# Varying a nanobody against growth arrest and DNA-damage-inducible protein-interacting protein 1

The target is growth arrest and DNA-damage-inducible protein-interacting protein 1 from Rhodanobacteraceae, or possibly one domain of it. The binder is a 118-residue nanobody.

Target sequence: MASRDWIDIESFEAINDTEQFDRPDIPRVEAVLSGAPERDWQQFFLVRARALEQSHPGLKMEILADRLGFHTRAAHAQETCLLVHEAVQGTNQDYAAQKAAEEKRIADRNQEVQELIAKMKDINADWPPARPAE

Starting nanobody: QWQLVESGGGLVQAGGSLRLSCTASGFTVEFYRMGWYRQTAGNEREWVAFIWQDGSTSYADSVKGRFTISRDNAKNTVYLQMNSLKPEDTAVYYCAASRRFKSSSLHWGQGTPVTVSS

In silico complex, binder last:
């Protein structure tokens, strides 16, 4: 099973909607993902997707399960797929950075607890303190 | 008029099996992504399984290896075979059809309740 922490695009599928009555004006493509992304990954992706859609109106990227849907005409498909790939890869990097930062916070706190344990051992070795001299 | 009618829900003991059916009318299931969602009280609906137009399938981690989605194009019906059922699978199960993200809407059935007793 592919990792949910790092998402790759495995392939693209053009959606054949020629027999559907509710077809979009610009055809749809789905990128098949290596797995269904976790919610935090999708939040990072949404930020990148919104930014990309401002410069590329009509792209309309959405994730459902392990599929990423978007719109492109055939003449622009190569460029569009590369843009989608870059958004997915950037999201991978964002999500990895967040997880690394969280791991560091946990590790730092665990180290602090170990230092405290050691300190209590030192304190207990000399406890109680000497009574004051008269 | 699109209609999805679910059936096959009920009460079953943990470790048991159920098969849900979803028969479509008004459209041909082969040309749409079909799927199952479930909802427990106080929670949002969660996806369970999808069968894509090309016949490939996707499963939520919580059901992978236990549930199987399939399609019978001649009967215009989608199935969910649920094995090794657990109490946490207790939910109302909904059949859904995707309109390929156009209009951003899913078409839903009325739901079929499944209760798994321990």
């Amino acid at each position: 099973m592919a990792s949910r922490d790092w998402i790759d695009i495995e392939s693209f599928e053009a959606i054949n909607d020629t027999e559907q009555f509710d077809r979009p004006d610009i055809p749809r493509v789905e990128a098949v993902l290596s797995g269904a992304p976790e919610r935090d990954w999708q939040q990072f992706f949404l930020v990148r997707a919104r930014a990309l859609e401002q410069s590329h109106p009509g792209l309309k990227m959405e994730i459902l399960a392990d599929r990423l849907g978007f719109h492109t005409r055939a003449a622009h498909a190569q460029e569009t797929c590369l843009l989608v790939h870059e958004a997915v890869q950037g999201t991978n990097q964002d999500y990895a950075a967040q997880k690394a930062a969280e791991e560091k916070r946990i590790a730092d706190r665990n180290q602090e607890v170990q230092e405290l344990i050691a300190k209590m051992k030192d304190i207990n070795a000399d406890w109680p303190p000497a009574r004051p001299a008269e | 008029q699109w209609q999805l009618v679910e059936s096959g829900g009920g009460l079953v003991q943990a470790g048991g099996s159920l098969r849900l059916s979803c028969t479509a009318s008004g459209f041909t299931v082969e040309f749409y992504r079909m799927g199952w969602y479930r909802q427990t009280a106080g929670n949002e609906r969660e996806w369970v399984a999808f069968i894509w137009q090309d016949g490939s399938t996707s499963y939520a981690d919580s059901v992978k290896g236990r549930f199987t989605i399939s399609r019978d194009n001649a009967k215009n019906t989608v199935y969910l075979q649920m094995n090794s059922l657990k109490p946490e699978d207790t939910a109302v199960y909904y059949c859904a059809a995707s309109r390929r993200f156009k209009s951003s809407s899913l078409h839903w059935g009325q739901g079929t309740p499944v209760t798994v007793s321990s």

The site spans several strands and nearby loops, where the target's nonpolar Ile15, Leu64 and Ala65 lie among charged residues such as Glu13, Arg28, Glu30, Glu62 and Arg67. Numbering is sequential along each chain and follows no antibody scheme.

All structures and outcomes here are computed predictions, with no affinity measurements behind them. Each trial mutates the running best, initially the starting nanobody, and is compared with it.

## Trial 1: Tyrosine in place of Phe101

Phe101, in the binder's third binding loop (CDR3), rests against target Arg28. Tyrosine adds a hydroxyl to its ring. Following this mutation, the complex is predicted to be less stable.

The variant has no reliable bound structure, so contacts cannot explain the loss. Phenylalanine stays.

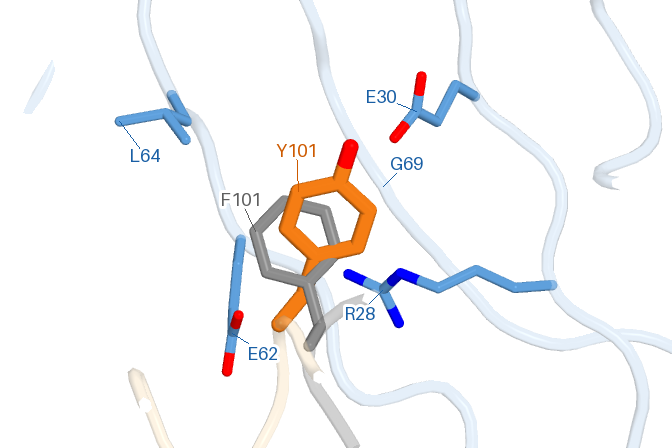
Tyrosine (orange) in place of Phe101 (gray), laid onto the earlier design's pose, with target Arg28, Glu30, Glu62 and Leu64 in blue. These views use one predicted model apiece and draw its polar contacts as dashes; the discussion ignores those that don't recur across predictions.

## Trial 2: Asparagine in place of Phe31

In CDR1, Phe31 lies against target Glu19, and its backbone hydrogen-bonds to target Gln20. The asparagine form of the binder is predicted to grip the target less tightly.

Its placement is uncertain, but a small polar amide may be a poor substitute for the ring's broad packing surface. The mutation is dropped.

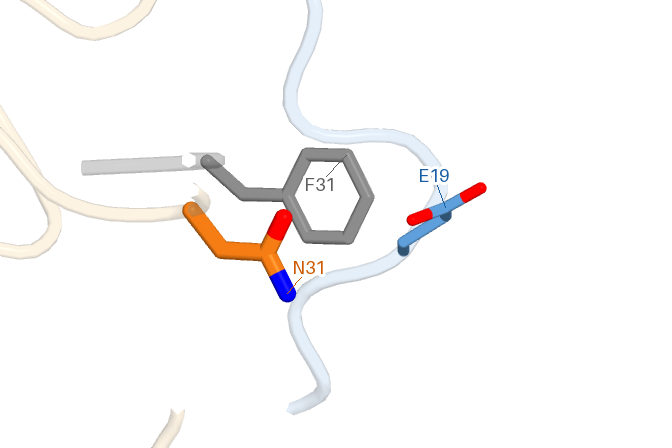
Asparagine in place of Phe31, beside target Glu19.

## Trial 3: Leucine in place of Phe31

Leucine replaces the same ring beside target Glu19 with a branched, nonpolar side chain. With leucine, the binder is expected to bind less tightly.

No dependable pose emerges. Since polar and aliphatic replacements both lose ground, the ring's size or flatness probably matters, and Phe31 remains.

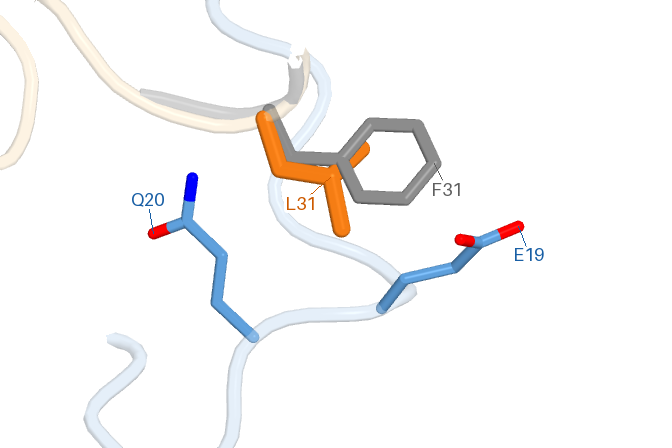
Leucine in place of Phe31, laid onto the earlier design's pose, with target Glu19 and Gln20.

## Trial 4: Phenylalanine in place of Tyr32

Tyr32 of CDR1 touches target Gln20, and phenylalanine removes only its hydroxyl. Following this mutation, the modelled complex is less stable.

The hydroxyl may suit this polar target loop, though the variant's pose is too uncertain to confirm it. Tyr32 is retained.

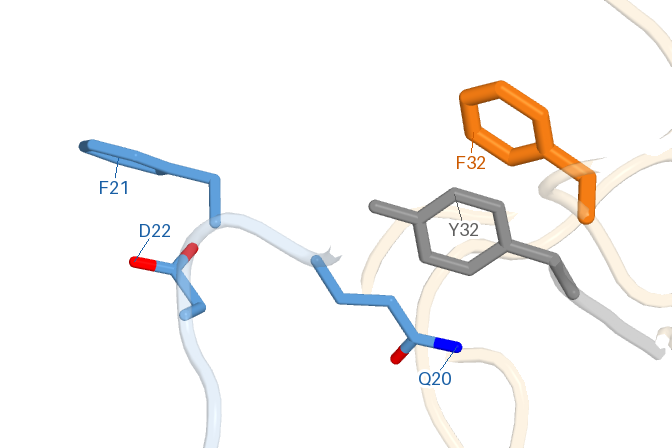
Phenylalanine in place of Tyr32, with target Gln20, Phe21 and Asp22.

## Trial 5: Asparagine in place of Asp54

Asp54 in CDR2 forms a salt bridge with target Arg67 but also sits near the negative charge of target Glu13. The asparagine form, similar in shape but neutral, is predicted to grip more tightly.

Asn54 gives up the salt bridge and hydrogen-bonds to Glu13. Elsewhere, binder Glu44 pairs with target Arg39 and binder Trp52 gains contact with target Leu64 and Ala65, while binder Tyr32 stops packing against target Gln20. Turning a repulsion into a hydrogen bond likely outweighs the lost bridge. This variant becomes the running best.

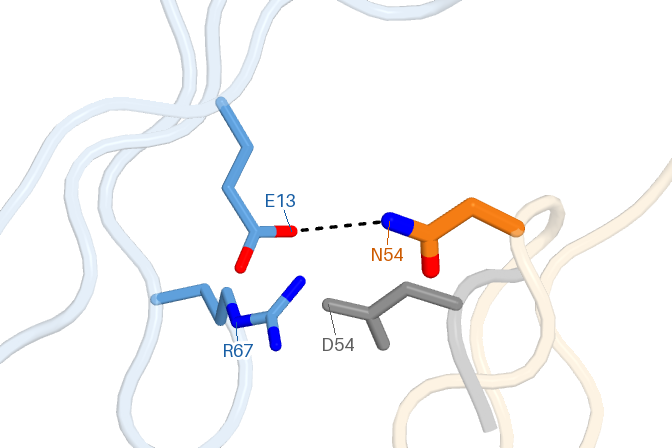
Asparagine in place of Asp54, with target Glu13 and Arg67.

## Trial 6: Methionine in place of Phe50, phenylalanine in place of Gln53, arginine in place of Ser98

In CDR2, Phe50 covers target Leu64 and Ala65, while Gln53 grazes target Ile15 and Glu30. Ser98 in CDR3 just reaches Leu64. With all three mutations, the binder is expected to bind far less tightly.

The variant cannot be placed with confidence. Losing the Phe50 ring or crowding the interface with larger side chains could each be responsible. None is kept.

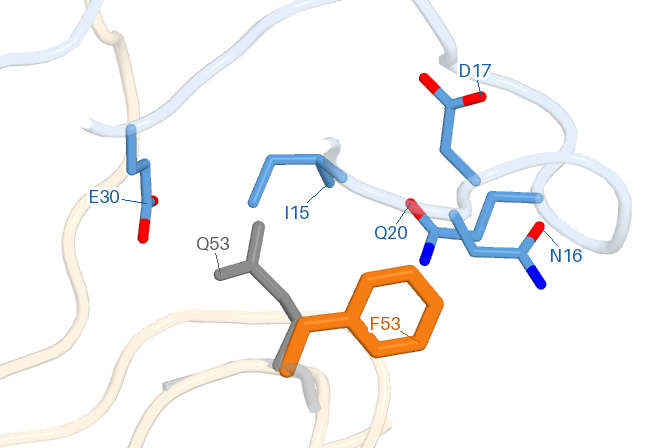
Phenylalanine in place of Gln53, laid onto the earlier design's pose, with target Ile15, Asn16, Gln20 and Glu30.

## Trial 7: Tyrosine in place of Phe101, alongside Asn54

In the running best, Phe101 now nestles among target Glu30, Glu62 to Leu64, and Arg67 to Gly69. Following the change to tyrosine, the complex is predicted to be about equally stable.

Tyr101 lies against target Arg28 and His71, with a backbone hydrogen bond to Arg28, and binder Gln53 gains packing against target Ile15. One set of contacts seems to be traded for another of similar worth. The running best is unchanged.

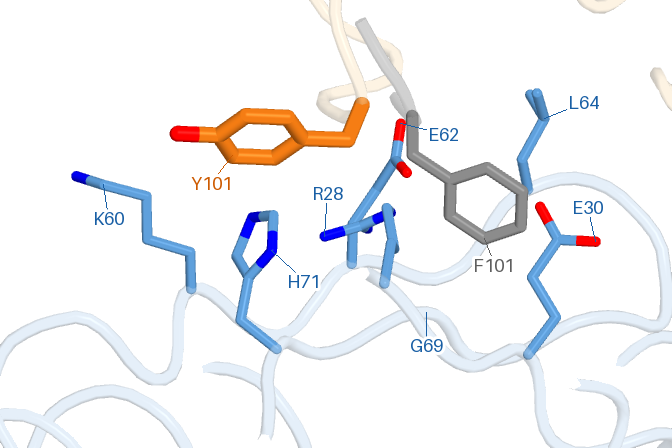
Tyrosine in place of Phe101, with target Arg28, Glu30, Glu62, Leu64 and His71.

## Trial 8: Arginine in place of Tyr32, tyrosine in place of Ser58, arginine in place of Lys102

Binder Tyr32 now hydrogen-bonds to target Asp22, Ser58 in CDR2 bonds to target Asp66, and Lys102 in CDR3 leans on target Glu62. The triply mutated form is predicted to grip far less tightly and is set aside.

There is no trustworthy pose to inspect. Both hydrogen bonds may be disrupted, and tyrosine may be too bulky for the serine's space, but no single mutation can be blamed.

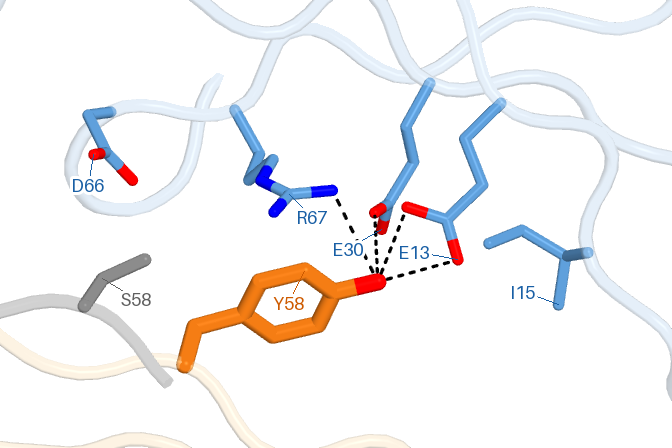
Tyrosine in place of Ser58, with target Glu13, Asp66 and Arg67.

## Trial 9: Glutamate in place of Ser103

Ser103 in CDR3 makes only glancing contact with target Ile63 and Leu64. With glutamate, the binder is expected to bind more tightly.

Glu103 packs against Leu64, and binder Trp47 gains contact with target Asp66. No salt bridge appears, so the longer side chain may matter more than its charge. Glu103 joins Asn54 in the running best.

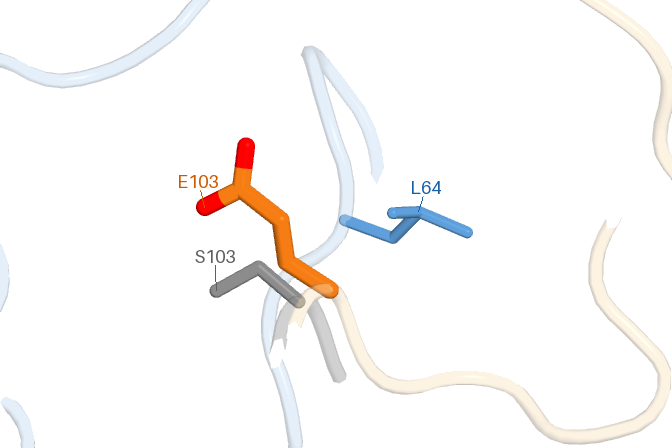
Glutamate in place of Ser103, beside target Leu64.

## Trial 10: Serine in place of Glu30, histidine in place of Arg33, tyrosine in place of Phe101

The binder's own Glu30, in CDR1, has no lasting target contact. Nearby Arg33 forms a salt bridge with target Glu30 but lies close to the like charge of target Arg28. Binder Phe101 touches both of those target residues, plus Glu62 to Leu64 and Arg67 to Gly69. Following the three mutations, the complex is predicted to be far more stable.

Ser30 makes no steady contact either, and His33 only brushes target Glu30. Tyr101 hydrogen-bonds to that glutamate, packs among target residues including Ile15, Leu64 and Arg67, and uses its backbone to bond with target Glu62 and the Ile63 backbone. Binder Gln53 bonds to the backbone of target Asn16. Binder Phe31 and Asn54 gain packing against target Gln20 and Glu13 respectively, while binder Trp47 leaves target Asp66.

Removing Arg33 may relieve repulsion and free target Glu30 for the tyrosine. That would explain why tyrosine alone brings no gain in earlier trials, although the contributions are not separated here. All three mutations are carried forward.

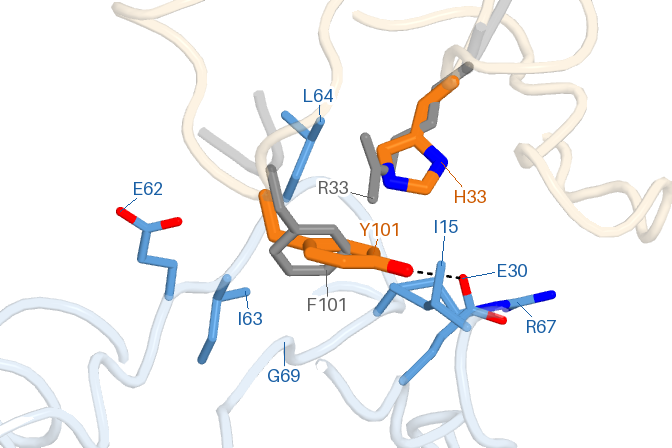
Tyrosine in place of Phe101 and histidine in place of Arg33, with target Ile15, Glu30, Glu62, Ile63 and Leu64.

## Trial 11: Isoleucine in place of Phe31, phenylalanine in place of His33, tyrosine in place of Trp52

Binder Phe31 contacts target Glu19 and Gln20, His33 skims target Glu30, and Trp52 of CDR2 spans target Leu64, Ala65 and Arg67. This form of the binder is predicted to grip far less tightly.

Ile31 keeps only Gln20, and Phe33 scarcely reaches target Arg28 and Leu64. Tyr52 keeps Arg67 and bonds to target Asp66 but leaves Leu64 and Ala65. Binder Asn54, Ser58 and Arg99 also lose hydrogen bonds. Reduced packing probably contributes, and the set is dropped.

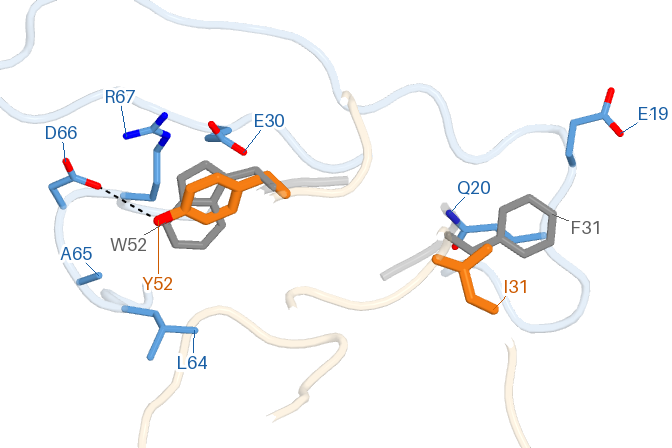
Tyrosine in place of Trp52 and isoleucine in place of Phe31, with target Glu19, Gln20, Leu64, Asp66 and Arg67.

## Trial 12: Leucine in place of Tyr101

Binder Tyr101 lies across the target's strands, reaching Ile15 and hydrogen-bonding to target Glu30. With leucine, the binder is expected to bind less tightly.

Leu101 preserves the backbone bonds and much of the packing, but loses the Ile15 contact and the Glu30 bond. Binder His33 now bonds to that glutamate, while binder Gln53 and Asn54 lose hydrogen bonds. Tyrosine's reach and hydroxyl appear to matter in this setting, and it stays.

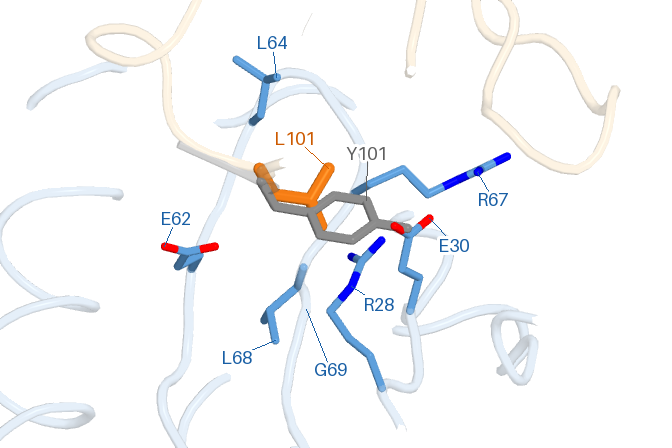
Leucine in place of Tyr101, with target Glu30, Glu62, Leu64 and Arg67.

## Trial 13: Isoleucine in place of Arg100

In the running best, Arg100 of CDR3 forms a salt bridge with target Glu62. Following the change to isoleucine, the computed complex is less stable.

Ile100 makes only faint contact with target Glu62 and Leu64. The missing charge pair is the likely cause, and Arg100 is kept.

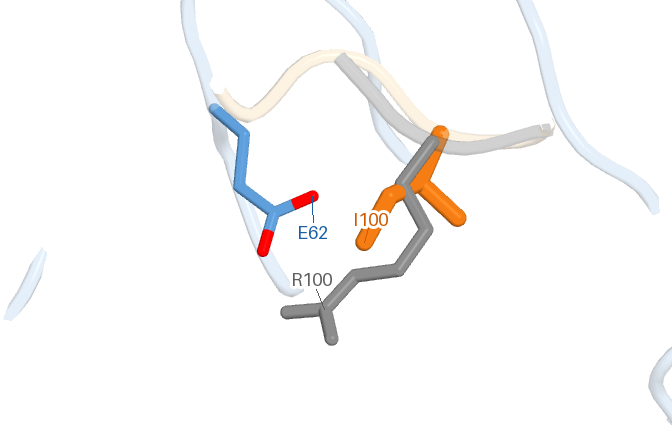
Isoleucine in place of Arg100, beside target Glu62.

## Trial 14: Tyrosine in place of Trp52, lysine in place of Tyr101, phenylalanine in place of Leu106

The binder's Trp52, Tyr101 and CDR3 residue Leu106 all press against target Leu64, and Tyr101 also bonds to target Glu30. The form carrying all three replacements is predicted to grip far less tightly.

Its bound arrangement is unresolved. Disturbing the packing around Leu64 from several sides is a plausible cause, and the running best stands.

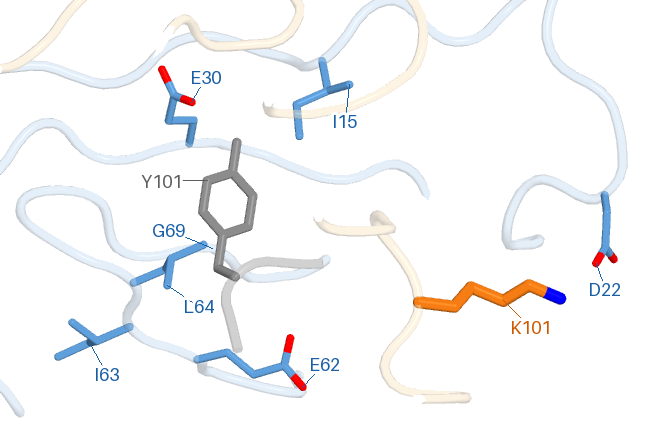
Lysine in place of Tyr101, laid onto the earlier design's pose, with target Ile15, Glu30, Glu62 and Leu64.

## Trial 15: Tyrosine in place of Glu103

Binder Glu103 now only grazes target Leu64. With tyrosine, the binder is expected to bind about as tightly.

Tyr103 touches Leu64 just as lightly, and binder Tyr101 loses its packing there. Position 103 apparently does not need a negative charge, but with no gain, glutamate remains.

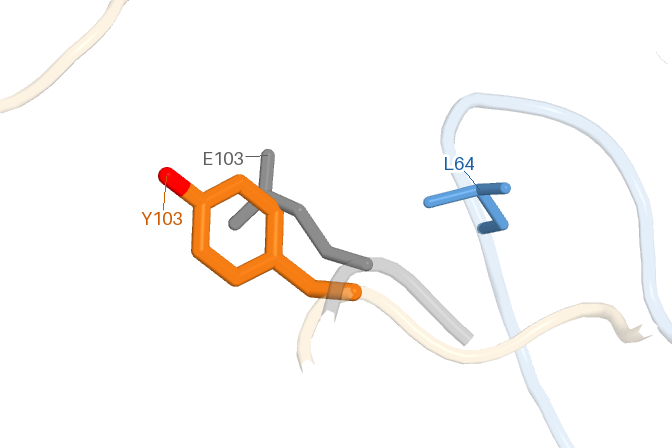
Tyrosine in place of Glu103, beside target Leu64.

## Trial 16: Aspartate in place of Thr57

Thr57 in CDR2 has marginal contact with target Arg67. Following the change to aspartate, the complex is predicted to be about equally stable.

Asp57 forms no salt bridge with Arg67, and binder Arg99 loses its bond to target Gln20. The new charge is probably too peripheral to help, and it is not adopted.

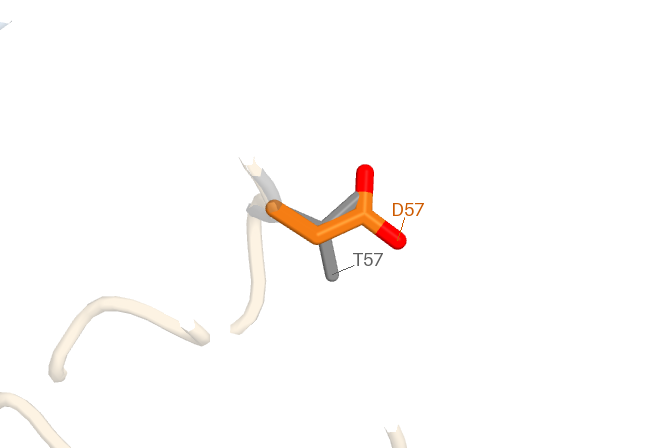
Aspartate in place of Thr57, with no target residue close enough to be drawn.

## Trial 17: Tyrosine in place of Trp52, glycine in place of Arg100, leucine in place of Tyr101

Binder Trp52 covers target Leu64, Ala65 and Arg67, Arg100 pairs with target Glu62, and Tyr101 bonds to target Glu30. The triply mutated binder is predicted to grip far less tightly.

Tyr52 trades Leu64 and Ala65 for a bond to target Asp66, Gly100 loses the salt bridge, and Leu101 loses the Glu30 bond. Binder Asn54 and Ser58 also lose hydrogen bonds, and new CDR1 contacts evidently do not compensate. Leu101 is unfavorable alone, and the other changes likely add to the cost. None is kept.

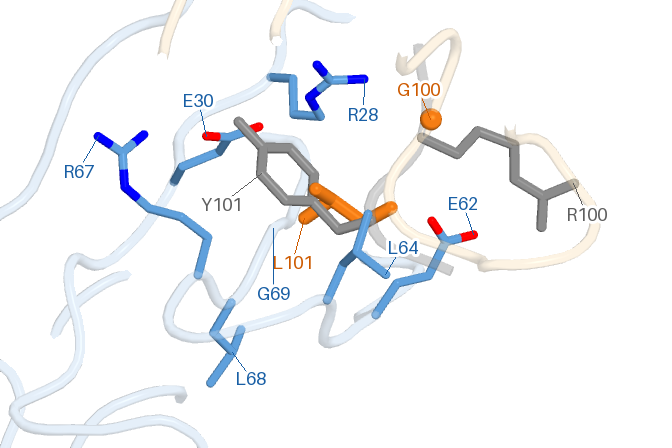
Leucine in place of Tyr101 and glycine in place of Arg100, with target Arg28, Glu30, Glu62 and Leu64.

## The overall best design

The design from trial 10 ranks highest and is predicted to bind far more tightly than the starting nanobody. It carries Ser30, His33, Asn54, Tyr101 and Glu103.

Final sequence: QWQLVESGGGLVQAGGSLRLSCTASGFTVSFYHMGWYRQTAGNEREWVAFIWQNGSTSYADSVKGRFTISRDNAKNTVYLQMNSLKPEDTAVYYCAASRRYKESSLHWGQGTPVTVSS

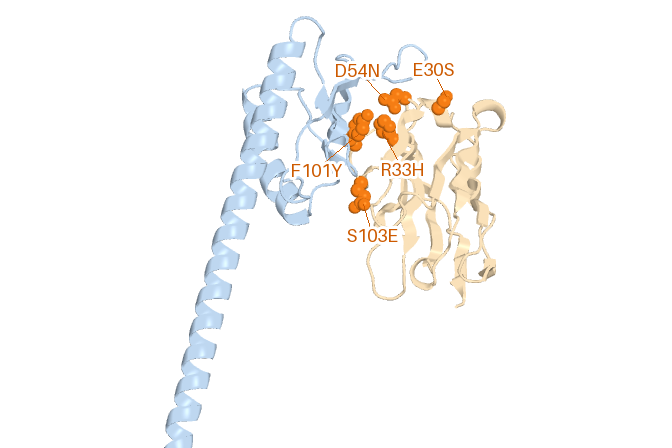
The whole final complex, with the target pale blue, the binder pale orange and side chains that differ from the start as orange spheres.

## What this target wants from a binder

The predictions favor nonpolar cover over target Leu64 and Ala65, supplied by the binder's Trp47, Phe50, Trp52 and Leu106. In CDR3, they favor a positive side chain at 100, facing target Glu62, and tyrosine at 101, bonding to target Glu30. That tyrosine's advantage appears only alongside binder Ser30, His33 and Glu103. In CDR1, phenylalanine at 31 and tyrosine at 32 are preferred over the replacements tried.

Polar contacts complete the modelled interface. A neutral amide at 54 suits target Glu13 and Glu30, and serines at 56 and 58 bond to the target's Asp66–Arg67 segment. Binder Gln53 and Arg99 add hydrogen bonds, and binder Glu44 pairs with target Arg39. Positions 57 and 103 look more tolerant, though glutamate outranks serine at 103.

The predictions argue against an acid at 54, nonaromatic side chains at 31 or 101, and removing the charge at 100. They also disfavor every combination tried that replaces Phe50, Trp52 or Ser58, although none of those positions is tested alone.